Design review of a minibinder against a Nitrososphaerota pyridoxamine 5'-phosphate oxidase N-terminal domain-containing protein

Target sequence: MSAGSTNLSEEELHHLFQFRNLVFLATLSKNGSPHVTPVWAEMVDDLILINTFESSAKNKHIINDKRIALSVVEQNNPYNMVSIKGRVIEQTTEGADEHLKRLAKRYLGLGKYYYRKPDHKRIILKIKPEKIMGLSIHPAFYFLAYSPWNK

Starting binder sequence: MTPEEKQQFIIDAARVQFAQWLDEGITLDDLRFWRRYTAREYRKGPDPDLRVVVALLDVAIELYEEYEAEQAQ

This is the structural model for those sequences.
């Protein structure tokens, strides 16, 4: 049984996006400075979808530089984790309100949730992973008191 | 969830949402508007989810007020 891998299977990757795990998304400002924030995300097929306001700093950064990095650590097992380098391949307001509602139901458990900012729209950022580095713990280890970094 | 677990969930969610909203350029006035809007929707048709949203916004507004007070020092 492998303690871990630097290349996650598709199933292992999707697992990290199936729950309420916060995703920490890094974008690059115009001068190249990193900007990191927690976001909600889901994985649909081979794309990672996040939701933000069209006016957000992260969206403005991506207009200028499509490159991103992100990390996900499983909420209840911090040794299941991934680090991804990729790029935003699409920014769209189409379906963004529905997408936000889906994320809110997953992360907050709420069937009714929406935020309105006058004159601003929600936008979906569709991220294509390009380099994936991950570690996963086999499910048989979930019951251990701790999981040292030896996977 | 127990009432204590639900309260803690709301506090934790509000802290995360506060960080996201601050990054997104959401202002204290925006949060107050959203809170008023949600409370009005709740009065039109009470829904437990809307009560949770109001509670979440109350915590986030308090965090934002503390943040702005610290920036003024």
């Amino acid at each position: 049984m492998s303690a871990g891998s630097t290349n996650l299977s598709e199933e292992e990757l999707h697992h990290l996006f199936q729950f309420r795990n916060l995703v920490f998304l890094a974008t690059l400002s115009k001068n190249g400075s990193p900007h990191v924030t927690p976001v909600w995300a889901e994985m649909v097929d081979d794309l990672i979808l996040i939701n933000t306001f069209e006016s957000s700093a992260k969206n403005k950064h991506i207009i200028n530089d499509k490159r991103i990095a992100l990390s996900v650590v499983e909420q209840n097992n911090p040794y299941n984790m991934v680090s991804i380098k990729g790029r935003v391949i699409e920014q769209t307001t189409e379906g963004a309100d529905e997408h936000l509602k889906r994320l809110a139901k997953r992360y907050l458990g709420l069937g009714k949730y929406y935020y309105r900012k006058p004159d601003h729209k929600r936008i979906i950022l569709k991220i294509k992973p390009e380099k994936i580095m991950g570690l996963s713990i086999h499910p048989a280890f979930y019951f251990l008191a701790y999981s040292p970094w030896n996977k | 969830m127990t009432p204590e677990e639900k309260q803690q969930f709301i506090i934790d969610a509000a802290r995360v949402q506060f960080a996201q909203w601050l990054d997104e350029g959401i202002t204290l006035d925006d949060l107050r508007f959203w809170r008023r809007y949600t409370a009005r929707e709740y009065r039109k048709g009470p829904d437990p989810d809307l009560r949770v949203v109001v509670a979440l916004l109350d915590v986030a507004i308090e965090l934002y007020e503390e943040y702005e007070a610290e920036q003024a020092q």

All structures and outcomes described here were computed, and none was measured in an experiment.

Step 1. Y67→R, in the binder's third helix, left predicted affinity essentially unchanged. Neither side chain made lasting contact with the target, which probably explains the indifference. The starting design remained the template, the best design so far and the basis for the next step.

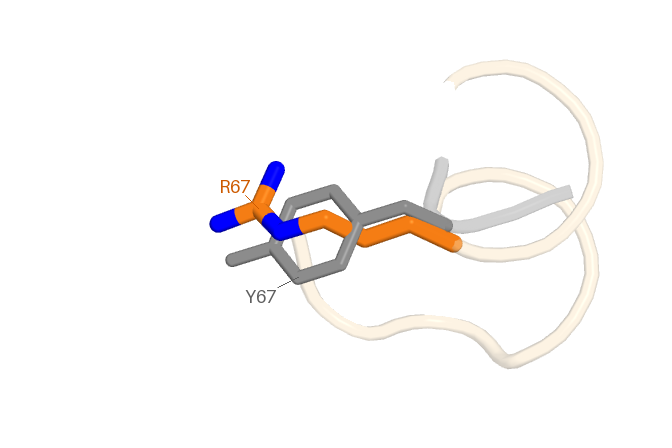
Y67→R, with no target residue near enough to draw; close-ups show the old side chain in gray, the new one in orange and target residues in blue. Here and below, any dashes link polar atoms that lie close in one sampled model; only those that persist from model to model count as bonds in the text.

Step 2. G25→N in the binder's first loop, with D30→Q and E41→M in helix 2, sent computed binding sharply down. The variant could not be placed reliably on the target. D30 had formed a salt bridge with target K117, which neutral glutamine cannot reproduce, while G25 had only grazed K117 and E41 had no stable contact. The lost charge was a plausible cause, though not an isolated one. The template stood.

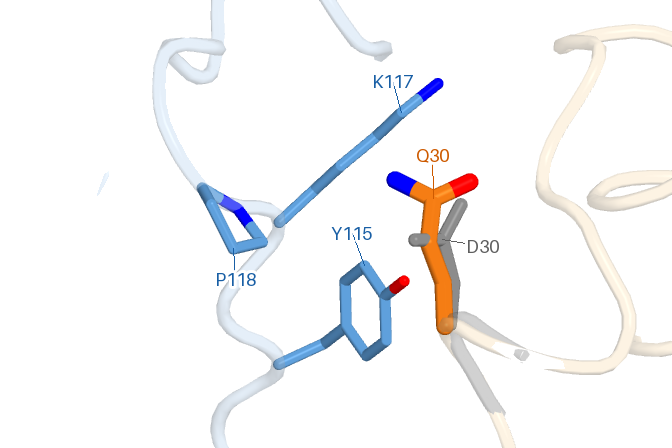
D30→Q, overlaid on the template's pose, with target Y115, K117 and P118.

Step 3. Predicted affinity was far lower with W21→F and E24→I in helix 1 and D30→Q in helix 2, and the set was dropped. No dependable pose emerged. Binder E24 had hydrogen-bonded to target T52, rested against F53 and S56, and paired with R122, while W21 had brushed target Y113. Removing two acids that faced basic residues may have been too costly.

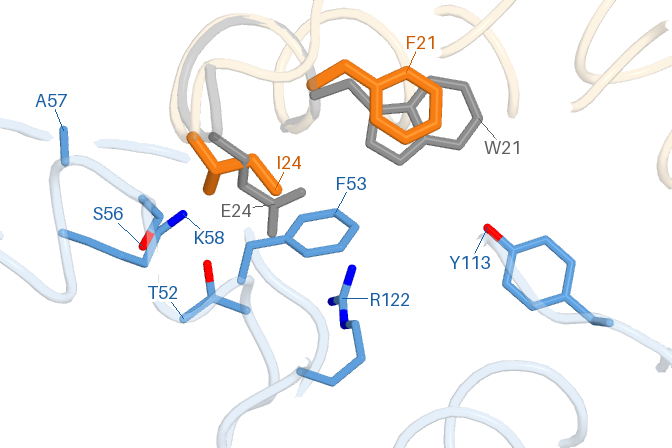
E24→I and W21→F, overlaid on the template's pose, with target T52, F53, S56, A57, K58, Y113 and R122.

Step 4. The single change D47→F, in the loop before helix 3, drove computed binding far down and was discarded. The aspartate had lain against target K112 in a salt bridge. Phenylalanine offers bulk and no charge, which seemed a poor match for that lysine, although the variant gave no trustworthy pose to inspect.

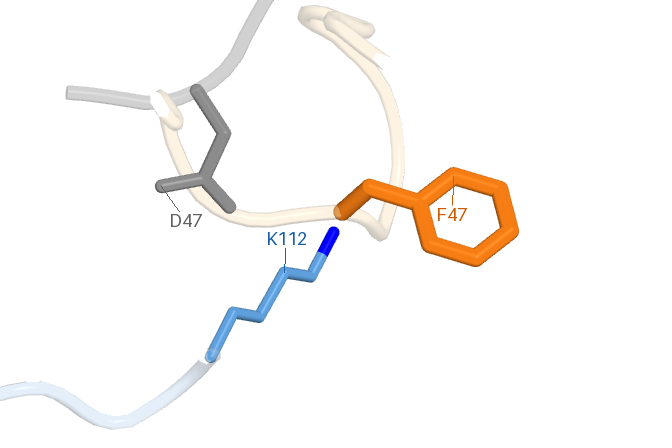
D47→F, overlaid on the template's pose, with target K112.

Step 5. D47→Y in the same loop, with D49→E and L50→I in helix 3, also gave much lower predicted affinity. The binding mode became uncertain. Binder D47 and L50 had both contacted target K112, and D49 had met L110 and the backbone of G111 and K112. Given step 4, the aromatic ring at 47 was the likeliest culprit. None of these changes was kept.

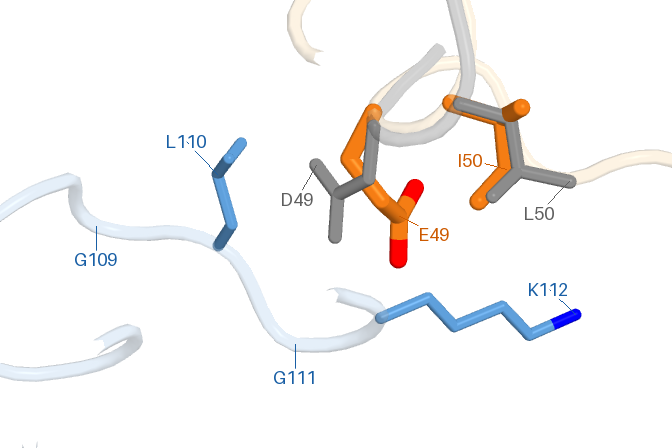
D49→E and L50→I, overlaid on the template's pose, with target G109, L110, G111 and K112.

Step 6. With F9→R in helix 1 and D49→E and L56→I in helix 3, computed binding went up greatly. The longer E49 kept target L110 and the G111 backbone, and traded the K112 backbone hydrogen bond for one to Y114. Binder W21 gained a hydrogen bond to target Y113 and packing against Y115, and W34 bonded to the R116 backbone. There were apparent costs: positions 9 and 56 gave up their packing against target L108, R9 sat near the like-charged target R20, and binder I26, W34 and D47 lost packing with Y115, Y114 and K112 respectively. The gain may have come from a better overall seating on this target loop, with no one change provably responsible. This became the template.

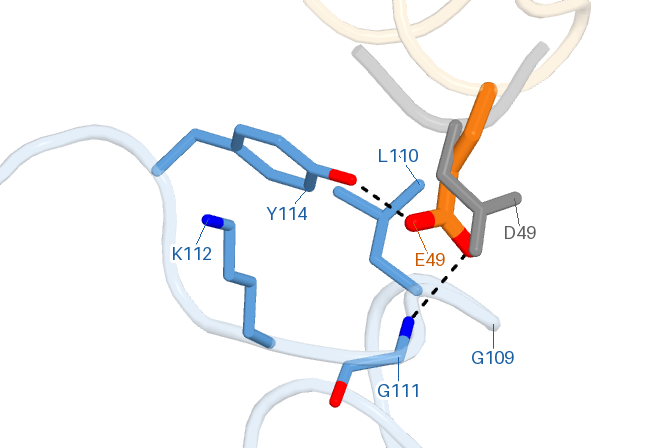
D49→E with target G109, L110, G111, K112 and Y114.

Step 7. T38→Y, in helix 2, raised predicted affinity and was carried forward. Threonine had made no consistent contact, whereas tyrosine lay against target Y114 and hydrogen-bonded to its backbone. A long aromatic side chain with a polar tip evidently bridged a gap that the short one could not.

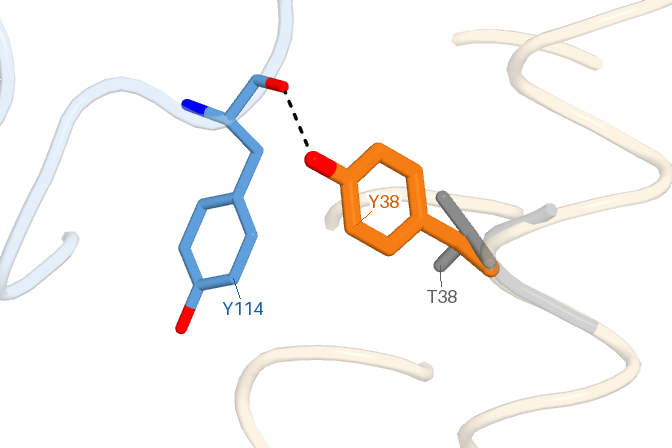
T38→Y with target Y114.

Step 8. R9→A and E24→V in helix 1, together with L50→V in helix 3, brought computed binding steeply down. No credible pose remained. Alanine removed the possible repulsion from target R20, but the valines sacrificed binder E24's polar links to target T52 and R122 and shortened a side chain that had rested on Y114. These effects could not be separated, and the template was retained.

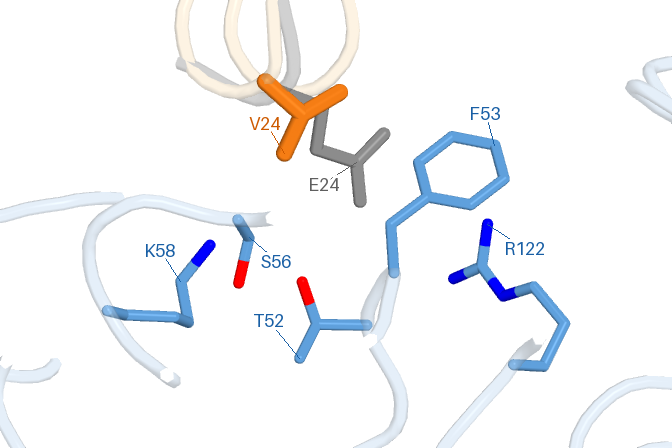
E24→V, overlaid on the template's pose, with target T52, F53, S56, K58 and R122.

Step 9. On its own, E24→K in helix 1 made predicted affinity far lower and was rejected. The complex could no longer be modelled with confidence. The glutamate had contacted target T52 and F53 and paired with R122, with K58 also nearby, so a lysine here probably faced repulsion.

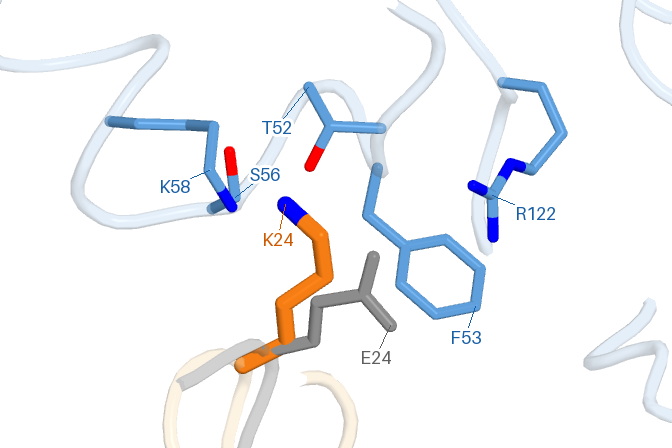
E24→K, overlaid on the template's pose, with target T52, F53, S56, K58 and R122.

Step 10. Computed binding went up with A13→L and Q20→M in helix 1 and V54→I in helix 3. Binder L13 settled against target L108, which alanine had hardly reached, and M20 lay on P38 and W40, which glutamine had only skimmed. Position 54 stayed out of contact. Binder Q17 and V53 gained packing with target L108 and L110 respectively, while the Q17 hydrogen bond to Y113, the E24 bond to T52 and the A19 contact with P38 disappeared. Fuller nonpolar contact seemed to outweigh those losses, and the three changes entered the template together.

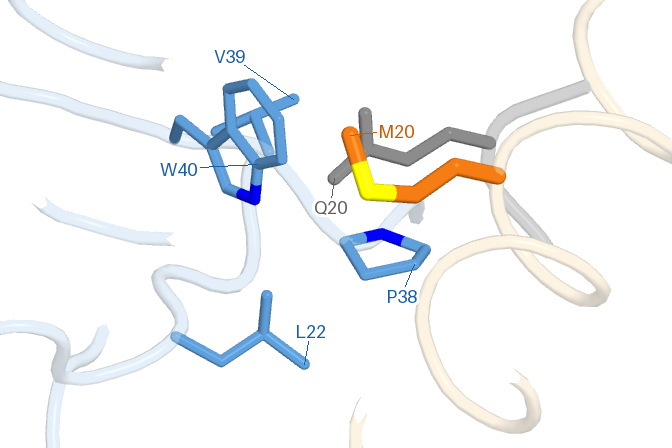
Q20→M with target L22, P38, V39 and W40.

Step 11. I26→V, in the first loop, made no appreciable difference to predicted affinity. Isoleucine had leaned on target K117, and the smaller valine only just reached K117 and H120. That packing apparently contributed little. The template kept I26.

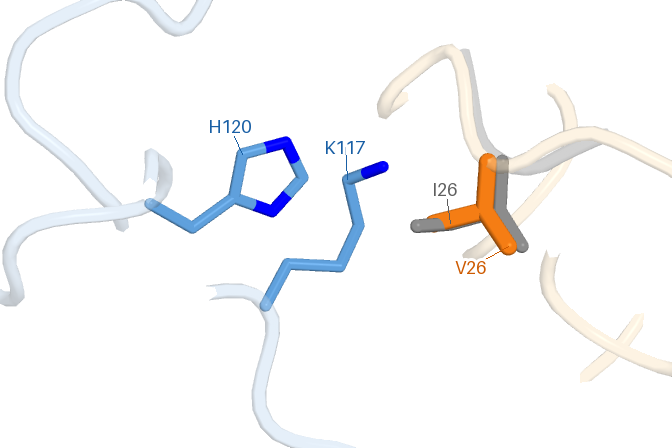
I26→V with target K117 and H120.

Step 12. V16→N and A19→V in helix 1, plus E49→K in helix 3, lowered computed binding and were not adopted. Binder N16 still met target L22, though as a polar partner for a leucine, and V19 gained packing against P38. K49 lost the hydrogen bonds to target G111 and Y114 and scarcely touched L110. Lysine cannot accept hydrogen bonds as a carboxylate does, making it the leading suspect of the three.

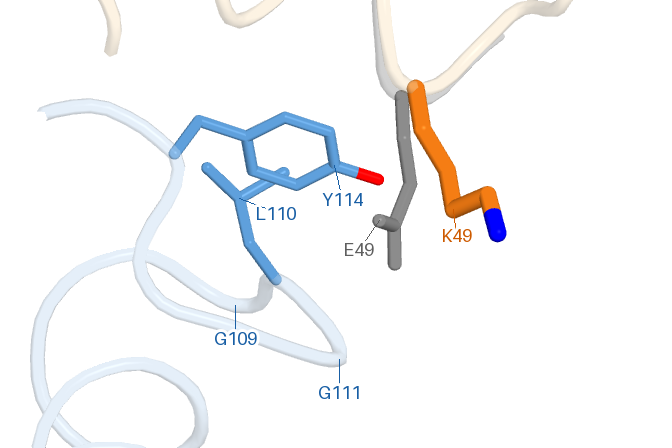
E49→K with target G109, L110, G111 and Y114.

Step 13. Predicted affinity held about level after E24→D in helix 1. Like the glutamate, the aspartate rested against target F53, and it added a salt bridge to K58, while binder Q17 lost contact with L108. Read alongside step 9, this suggested that charge mattered more here than length. E24 stayed in the template.

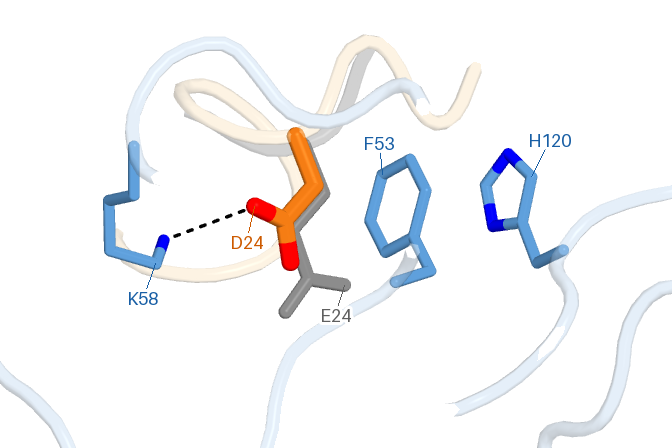
E24→D with target F53, K58 and H120.

Step 14. V53→S, in helix 3, took computed binding down by a large margin. The valine had nestled among target L110, Y114 and Y115. Serine kept the Y115 packing and backbone hydrogen bond and added a bond to the Y113 backbone, but lost L110 and Y114. Binder Y38 shifted its packing from Y114 to Y115, and W21 and E49 lost their hydrogen bonds to Y113 and Y114. New contacts from binder E24 to target R122 and from I26 to F53 did not compensate. The valine probably anchored the surrounding network, and it was retained.

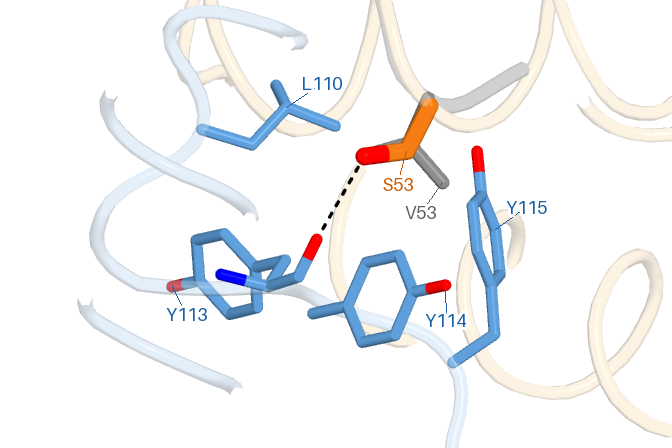
V53→S with target L110, Y113, Y114 and Y115.

Step 15. D30→E in helix 2, with E49→V and V52→Y in helix 3, left predicted affinity much lower and the template unchanged. No convincing pose was found. Binder E30 kept the charge that had paired with target K117, but V49 could not form the hydrogen bonds to G111 and Y114, and Y52 may have been too large where valine had met L110. Any of the three could have contributed.

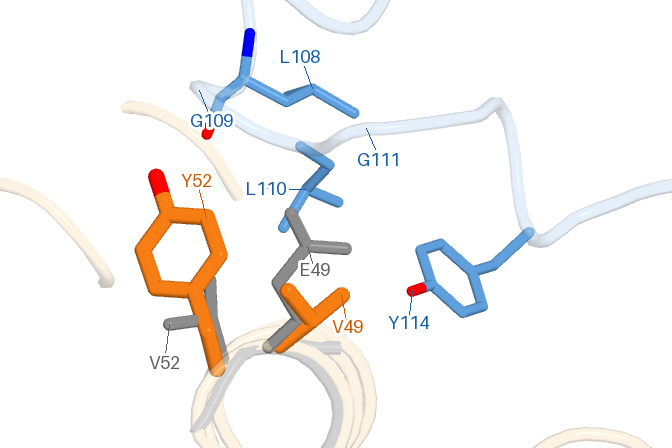
E49→V and V52→Y, overlaid on the template's pose, with target L108, G109, L110, G111 and Y114.

Step 16. Computed binding went down with Q17→L, M20→Q and W21→F, all in helix 1. Binder L17 added target Y113 and Y115 to its contacts with W40 and L108, but Q20 lost P38, and F21, lacking the indole NH, kept Y115 without the hydrogen bond to Y113. Binder V16 moved from target L22 to W40, and W34 lost its bond to the R116 backbone. These losses apparently outweighed the gains, which included A19 contacting P38 and E24 pairing with R122. The set was dropped.

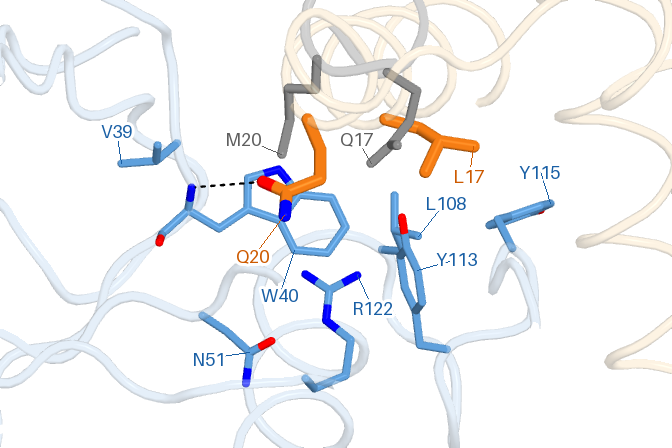
Q17→L and M20→Q with target V39, W40, N51, L108, Y113, Y115 and R122.

The best design overall was the template from step 10, carrying F9→R, A13→L, Q20→M, T38→Y, D49→E, V54→I and L56→I. Its predicted affinity was far higher than that of the starting design, and its interface was modelled with confidence.

Final binder sequence: MTPEEKQQRIIDLARVQFAMWLDEGITLDDLRFWRRYYAREYRKGPDPELRVVIAILDVAIELYEEYEAEQAQ

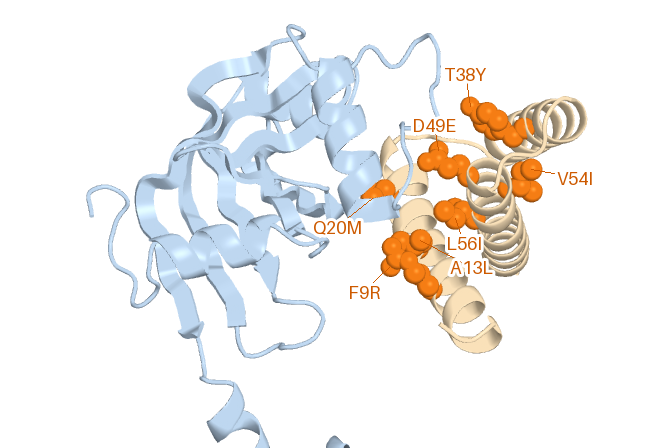
The whole final complex, with the target in pale blue, the binder in pale orange and side chains that differ from the start as orange spheres.

The predictions favored a close fit to the target loop from L110 to K117. The clearest evidence, from single changes, supported a nonpolar valine at binder 53, among target L110, Y114 and Y115, and a tyrosine at binder 38, against Y114. Support for binder E49 and W21 as hydrogen-bonding partners of this loop came only from combined changes. Binder W34 and V52 also contacted it but were never tested alone.

Along helix 1, the models favored nonpolar side chains at binder 13, 16 and 20, covering target L108, L22, and P38 with W40, again on grouped evidence. Acids suited the target's basic residues: either glutamate or aspartate at binder 24, D30 opposite K117, and the untested D23 opposite K58. Binder 26 and 67 tolerated the changes tried, and R9 was not shown to help in itself.

The predictions argued against serine at binder 53, lysine at 24 and, at least in the starting design, an aromatic ring at 47. Less directly, they discouraged giving up the acid at 30 or 49, or putting a nonpolar residue at 24.